# Designing a minibinder against Major exported protein

Target sequence: MAGYIFFDAIPGESTDSEHKNWINLLSVSEAISRMVQRGKSGSSRNVQSAVFDDLVCVKELDKSSPKIIESVASGKVHPVVKLDLCQSLGDKGKRLPYFQFELKNVIVTSYSFSAAVDDDGTVPTESFGMNFEEAKWTYNQYGKDGSNQGKVEATWKVEEGTT

Starting binder sequence: SRHRRLLQLKLREYSFLGFIALQMIAEASGISEELQRRYREYKRELDREFRRIVRENRGESRREVRRKLDEAGDRLLDRKIEEIMEEARRRQ

The predicted pose of the binder on its target:
């Protein structure tokens, strides 16, 4: 998927018509450590609810990088962060979001830099982690004509009892 | 070995996206062992298909292999989501 993330305080370099000045992402993932944990007998008995670790984004170095690093160092809380994961290139027309995440009260928790040196002019890559208090997930299903044919929404609150 | 980092990156991405889709369905209909089984099946299929793509395209650029992994991941993910949503509708 083509990924875009928006921090109000941290402009990126996206030129996508629906994501202008968003931050371009190479990938989004998360380590989910408790979902499959705790069967005593080796069967996949899940004795606990799933627990999200930080969301991890991978991106190429761009103008957002210094402010992302600053956000880690300061512990700044971003009230809302938006993340769109869109259809891959290959179809004509606009990129349509499959997944939309709205994250509440986000802290950028980690930053790492990685560069492979070679002759193809590859831009260095970096990753950053995010913790959040609440997330809204939206999945959009599209027909071949680009029409939205279904929508699934879910809300998950980390530490709900702390409101 | 070529494209190994890209393979690992995309496996993590689409494993996470599959988990989110299952979590959304579980919240709508309750968590079950059936959904955990479906997630494990999805991950095995994802791993098999992505390793095949990397193996068959060792001579291609990183950008071209990424494009093929994204296309395959999107198809596998969309198919799995359709299966789960269809099952959820039948339970109503």
């Amino acid at each position: 998927m083509a990924g875009y993330i928006f921090f109000d305080a941290i402009p990126g370099e996206s030129t996508d018509s629906e994501h202008k000045n968003w931050i371009n992402l190479l990938s989004v993932s998360e380590a989910i450590s408790r979902m499959v944990q705790r069967g005593k007998s080796g069967s996949s008995r899940n004795v606990q609810s799933a627990v999200f670790d930080d969301l991890v984004c991978v991106k190429e170095l761009d103008k957002s990088s210094p402010k992302i690093i600053e956000s880690v160092a300061s512990g700044k809380v971003h009230p809302v962060v938006k993340l769109d994961l869109c259809q891959s290139l290959g179809d004509k027309g606009k990129r349509l979001p499959y997944f939309q995440f709205e994250l509440k009260n986000v802290i950028v928790t980690s930053y790492s830099f990685s560069a492979a040196v070679d002759d193809d002019g590859t831009v260095p890559t970096e990753s950053f982690g995010m913790n959040f208090e609440e997330a809204k997930w939206t999945y959009n299903q599209y027909g071949k004509d680009g029409s939205n044919q279904g929508k699934v929404e879910a809300t998950w609150k980390v530490e709900e009892g702390t409101t | 070995s070529r494209h190994r980092r890209l393979l690992q990156l995309k496996l993590r991405e689409y494993s996470f996206l599959g988990f989110i889709a299952l979590q959304m369905i579980a919240e709508a209909s309750g968590i079950s062992e059936e959904l955990q089984r479906r997630y494990r099946e999805y991950k095995r299929e994802l791993d098999r298909e992505f390793r095949r793509i990397v193996r068959e395209n060792r001579g291609e650029s990183r950008r071209e292999v990424r494009r093929k992994l994204d296309e395959a991941g999107d198809r596998l993910l969309d198919r799995k989501i359709e299966e789960i949503m269809e099952e959820a509708r039948r339970r109503q």

All structures and binding outcomes here are computer predictions, not measurements.

## The hydrophobic face and its margins

What happens when the starting binder takes F16K, I20L and E27I together? Predicted binding is much weaker, so the starting design remains the parent sequence, the best so far and the base for the next step. In it, binder Phe16 lies against target Val28, Ser29, Glu30, Leu55 and Phe101, binder Ile20 meets target Phe52, Phe101 and Trp137, and binder Glu27 only grazes the surface. The variant cannot be placed reliably. Burying a charged lysine where a ring sat is a plausible cause, though it is not tested alone.

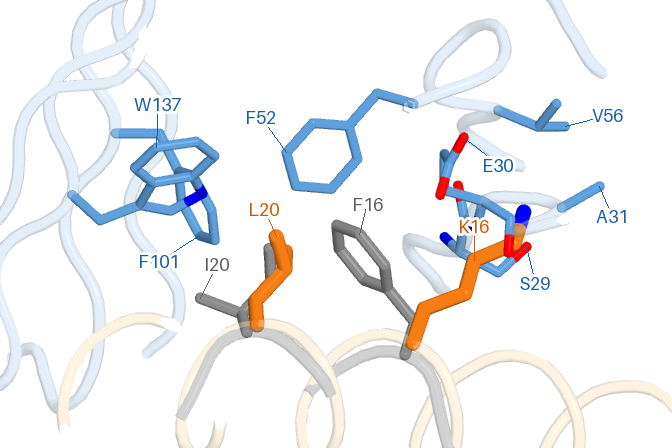
F16K and I20L laid onto the parent's pose near target Ser29, Glu30, Phe101 and Trp137, with old side chains gray, new ones orange and target residues blue. The close-ups each come from a single predicted structure, whose polar contacts are dashed; the text goes by what most predictions agree on, which may be fewer bonds.

How do L17M, I20M and D74S fare? The calculation disfavors them. In the parent sequence, binder Leu17 touches target Met1 and Phe99, while binder Asp74 hydrogen-bonds to the backbone of target Ser88 and rests on Tyr98. Flexible methionines may fit the aromatic surface less well, but there is no dependable pose to confirm this.

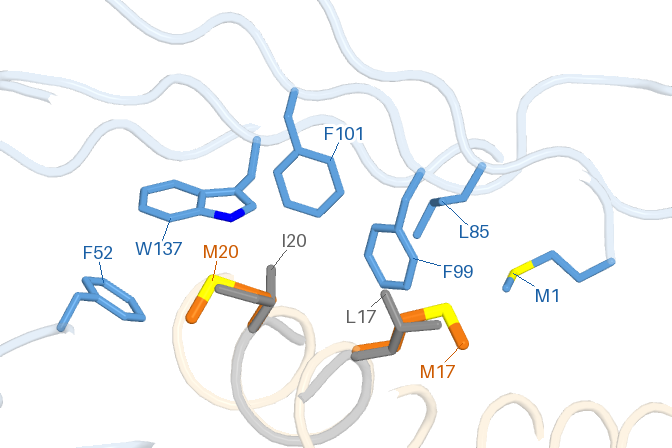
L17M and I20M beside target Met1, Phe99, Phe101 and Trp137.

What about L9G with D70L? The pair is predicted to be strongly deleterious. Binder Leu9 had packed against target Ser27, and binder Asp70 had hydrogen-bonded to the backbone of target Met1. The new arrangement is uncertain, but glycine removes a packing side chain and tends to loosen helices, while leucine's side chain cannot form hydrogen bonds.

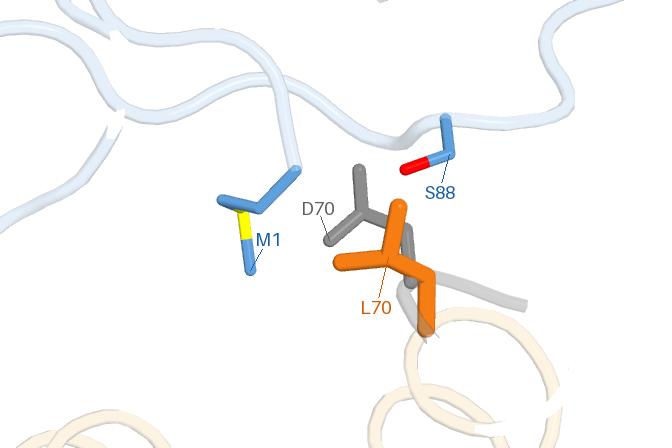
D70L near target Met1 and Ser88.

## Helix 3 and the far end of helix 1

Does combining E27R with D74S help? By the model, this variant is less likely to bind, and its placement is unresolved. Binder Glu27 only skims target Ala154 and Thr155, whereas binder Asp74 both packs and hydrogen-bonds. Both steps containing D74S are disfavored, which casts suspicion on serine without isolating it.

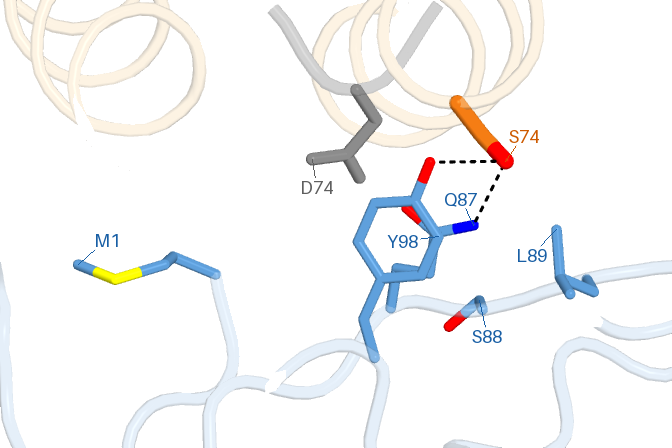
D74S near target Gln87, Ser88 and Tyr98.

What follows from E27I and E82L? Predicted binding is weaker. Binder Glu82 had hydrogen-bonded to target Gln141, which a leucine side chain cannot do. With no trustworthy pose, that loss cannot be separated from the effect of a nonpolar residue at peripheral position 27.

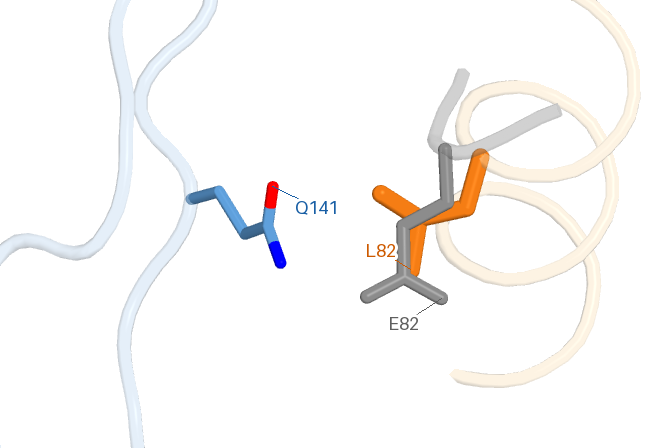
E82L beside target Gln141.

What does D74I do alone? It is predicted to be beneficial and enters the parent sequence. Binder Ile74 gives up the hydrogen bond to target Ser88 and packs against Gln87 and Tyr98. The binder also shifts: its Ile20 reaches target Phe99, and its Asp70 packs against target Met1 as its Leu17 loses that contact. Nonpolar packing seems to suit position 74 better than a small polar group.

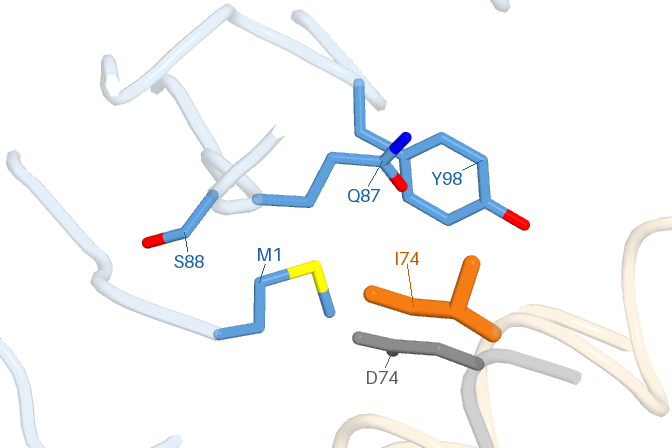
D74I among target Gln87, Ser88 and Tyr98.

## Along the target's strands

How does the new parent sequence respond to R12M? Predicted binding is much weaker. Binder Arg12 had hydrogen-bonded to target Ser29, and the methionine variant has no reliable placement. Methionine keeps a long side chain, so the missing polar, charged tip probably matters.

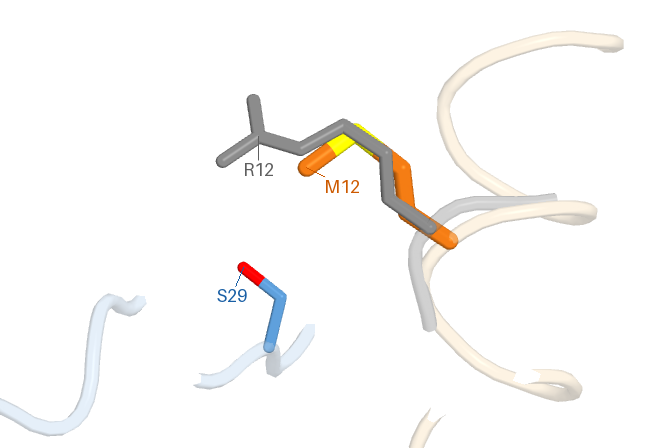
R12M beside target Ser29.

What comes of F16Y, L77I and M85R together? The calculation strongly favors them, and all three are carried forward. Binder Tyr16 keeps the same target neighbors as phenylalanine, preserving a ring against the strands. Binder position 77 goes from brushing target Tyr98 to packing against Tyr139. Binder Arg85 hydrogen-bonds to target Gln141, where methionine had no lasting contact. The pose also moves, so no single substitution can claim the gain.

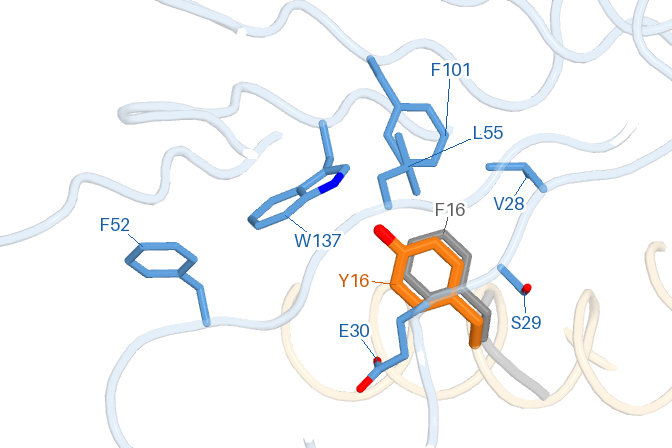
F16Y against target Val28, Ser29, Glu30, Leu55 and Phe101.

What is the effect of L9M with I20L? Predicted binding is stronger, and both join the parent sequence. Binder Met9 touches target Ser27 and Val58, as leucine did. Binder Leu20 keeps target Phe99, Phe101 and Trp137 and adds Phe52, while binder Met24 gains target Phe99. The aromatic patch may now be better filled. I20L was also in the first step, which suggests that its companions or the earlier background caused that loss.

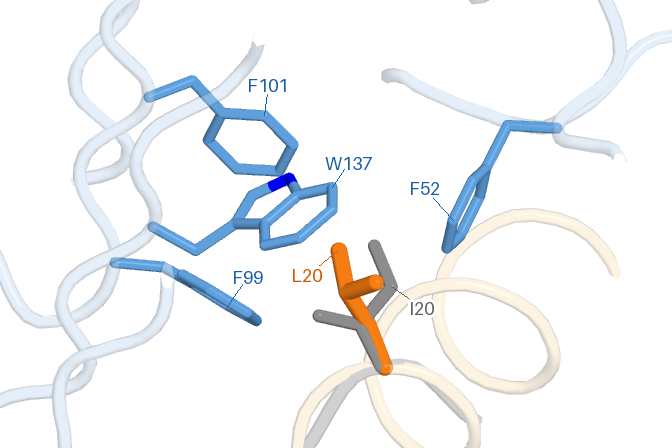
I20L among target Phe52, Phe99, Phe101 and Trp137.

Do the isomer swaps L17I and I77L matter? They are predicted to be strongly deleterious. Binder position 17 still meets target Leu85, Phe99 and Phe101, and position 77 still meets target Tyr139. Elsewhere, however, binder Met24 loses target Phe99 and binder Ile81 loses target Gln141. Side-chain branching may affect how the helices settle, even when the direct partners stay the same.

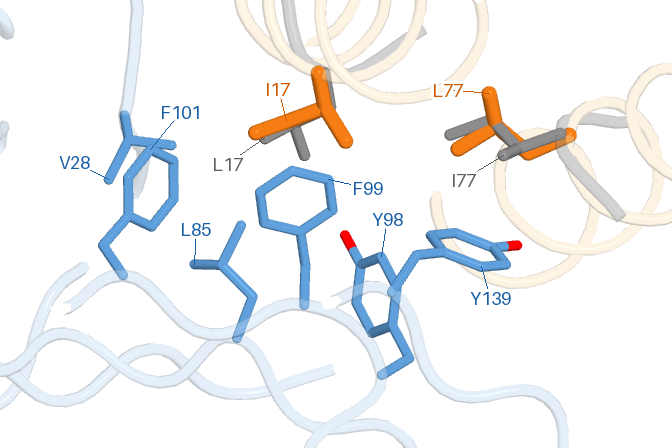
L17I and I77L with target Leu85, Phe99, Phe101 and Tyr139.

## The early turns of helix 1

What does R5M bring? It is favored by the calculation and is kept. Both arginine and methionine at binder position 5 lie against target Ala116, so the contacts do not explain the gain.

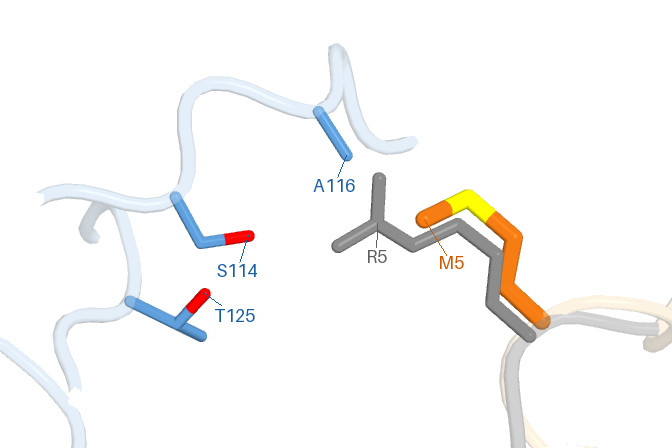
R5M near target Ser114, Ala116 and Thr125.

How do M9N, E13H and I25V compare with this parent sequence? The model finds the variant less likely to bind. Binder Asn9 hardly reaches target Ser27, which methionine had packed against. Binder His13 retains glutamate's contacts and adds target Met1 and Leu85, binder Val25 still touches target Val152, and binder Leu17 gains target Tyr98. Poorer packing at position 9 may be responsible; added contacts do not guarantee a better prediction.

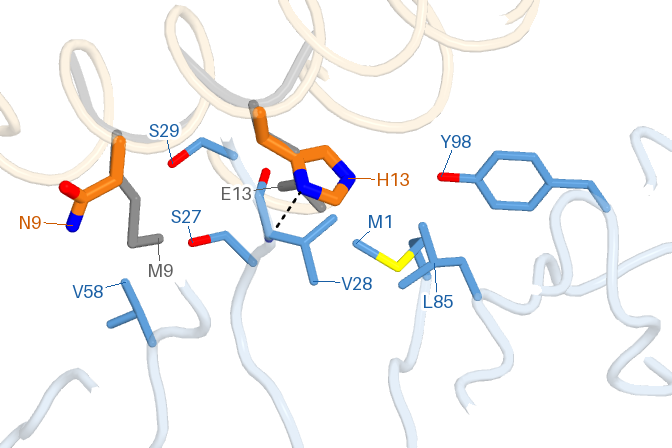
M9N and E13H near target Met1, Ser27, Val28 and Leu85.

## Polar contacts around the aromatic patch

What happens with D78E? Predicted binding is much weaker. Binder Asp78 hydrogen-bonds to target Tyr139 and Gln141, whereas glutamate merely brushes target Gln87 and Tyr139. New contacts from binder Ala21 to target Phe99 and from binder Ile74 to target Met1 do not compensate. The charge is unchanged, so the extra methylene probably misplaces the carboxylate.

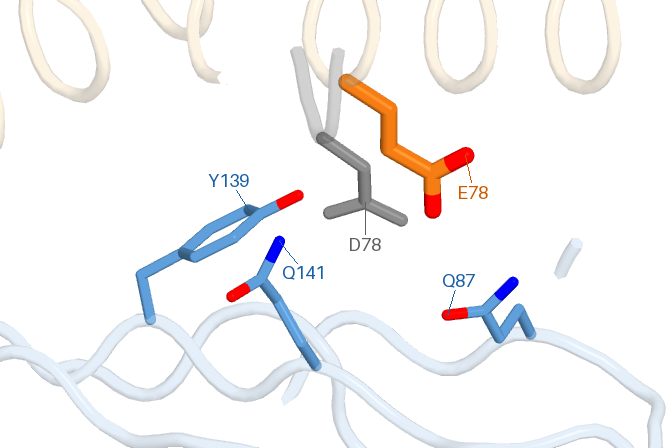
D78E near target Gln87, Tyr139 and Gln141.

And M24Q with D78Y? The calculation strongly disfavors the pair. Binder Gln24 trades methionine's packing against target Phe99 and Trp137 for hydrogen bonds to Trp137 and the backbone of Val152 and Glu153. Binder Tyr78 touches target Gln141 but loses aspartate's hydrogen bonds, and binder Glu13 loses its bond to target Val28. The new bonds may not repay these losses and the cost of taking an amide out of water.

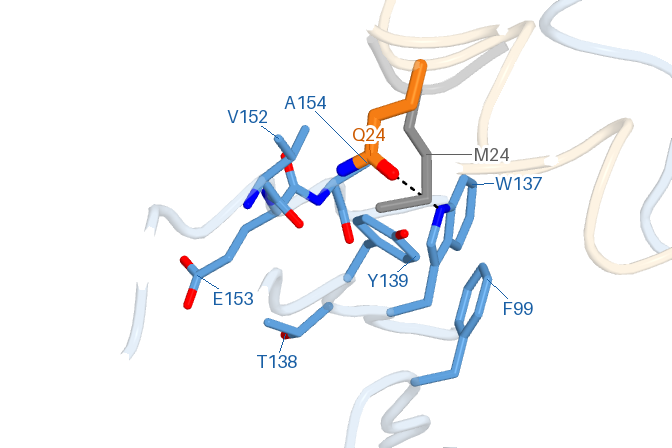
M24Q among target Phe99, Trp137, Val152 and Glu153.

Where do E13V and Q23L lead? They are predicted to be strongly deleterious, and no credible pose emerges. Binder Glu13 had packed against target Ser27 and Val28 and hydrogen-bonded to the Val28 backbone, while binder Gln23 had no consistent partner. That makes E13V the likelier cause, since valine's short side chain cannot supply the bond.

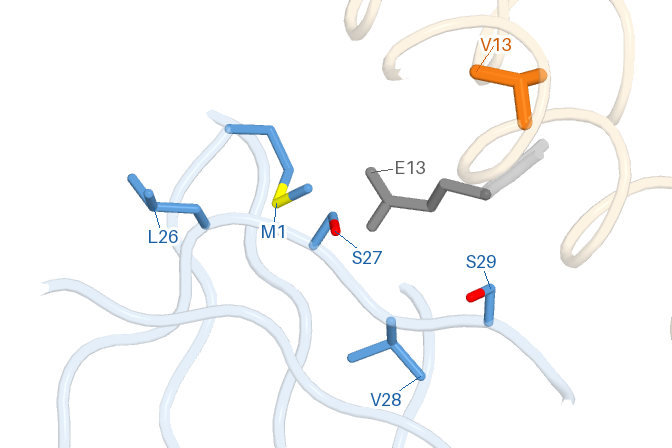
E13V laid onto the parent's pose near target Ser27 and Val28.

What results from Y14F and R85M? By the model, binding is far less likely. Without its hydroxyl, binder position 14 loses a hydrogen bond to target Tyr98 and only grazes that residue. Binder Met85 lacks arginine's bond to target Gln141, and binder Met24 loses its packing against target Val152 and Glu153. Either missing polar group could account for the result.

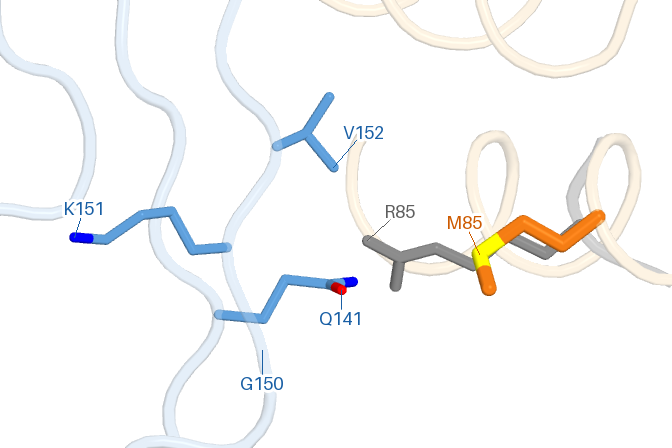
R85M near target Gln141, Gly150, Lys151 and Val152.

How does D78Q fare? It is disfavored by the calculation. Binder Gln78 hydrogen-bonds to target Gln87 instead of Tyr139 and Gln141, and binder Tyr14 loses its bond to target Tyr98. Like glutamate, glutamine appears too long for aspartate's geometry.

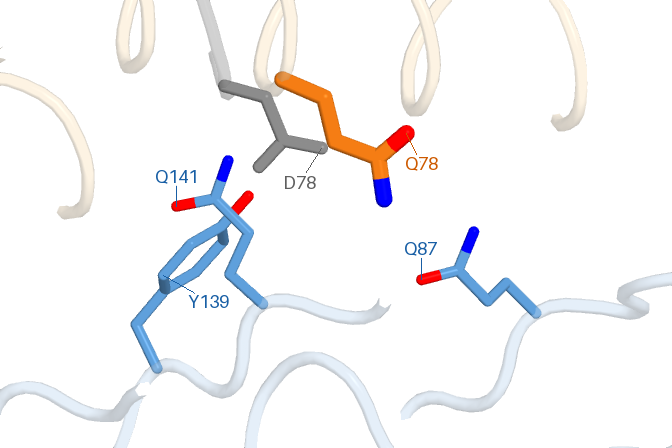
D78Q with target Gln87, Tyr139 and Gln141.

What does D78I do? Predicted binding is much weaker, and the binder's placement becomes uncertain. Isoleucine has no polar group to offer target Tyr139 or Gln141. The same exchange is favored at binder position 74, so the value of an aspartate seems to depend on its particular partners.

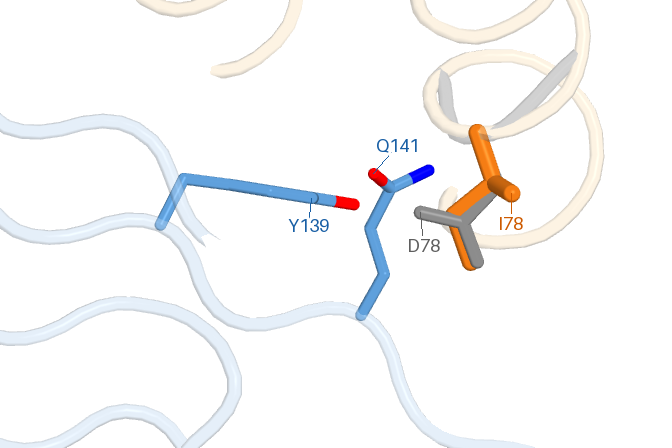
D78I laid onto the parent's pose beside target Tyr139 and Gln141.

## The whole interface

The best design carries R5M, L9M, F16Y, I20L, D74I, L77I and M85R. Its predicted binding is much stronger than that of the starting design, and its interface is modelled with confidence.

Final binder sequence: SRHRMLLQMKLREYSYLGFLALQMIAEASGISEELQRRYREYKRELDREFRRIVRENRGESRREVRRKLDEAGIRLIDRKIEEIREEARRRQ

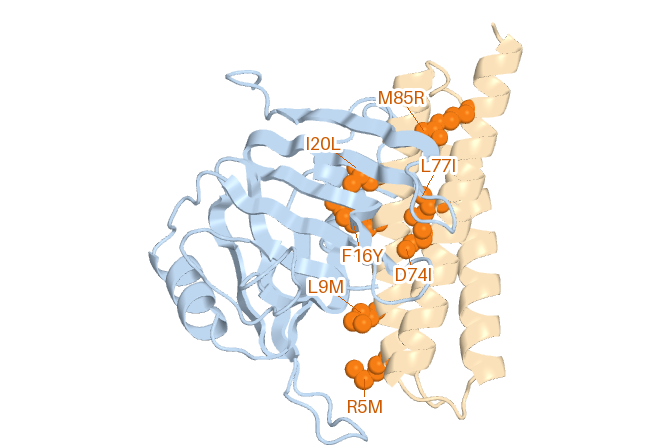
The final complex, with the target pale blue, the binder pale orange and side chains that differ from the start as orange spheres.

The predictions favor a hydrophobic center on binder helix 1: an aromatic ring at 16, leucines at 17 and 20, and methionine at 24, together covering target Phe99, Phe101 and Trp137. Methionines at binder positions 5 and 9 extend this face. On helix 3, isoleucines at 74 and 77 meet target Tyr98 and Tyr139, respectively.

Around that center, the predictions favor specific polar side chains. Binder Arg12 sits by target Ser29, binder Glu13 bonds to the target's Val28 backbone, and binder Tyr14 bonds to target Tyr98. Binder Asp78 engages target Tyr139 and Gln141, sharing the latter with binder Arg85. The evidence is cleanest at positions 5, 12, 74 and 78, where substitutions are tested alone.

The calculation argues against replacing binder Asp78, even with glutamate, or removing the polar tip of binder Arg12. Less directly, it argues against putting charged or amide side chains in the hydrophobic center, shortening position 9, stripping the surrounding hydrogen bonds, or treating leucine and isoleucine as interchangeable.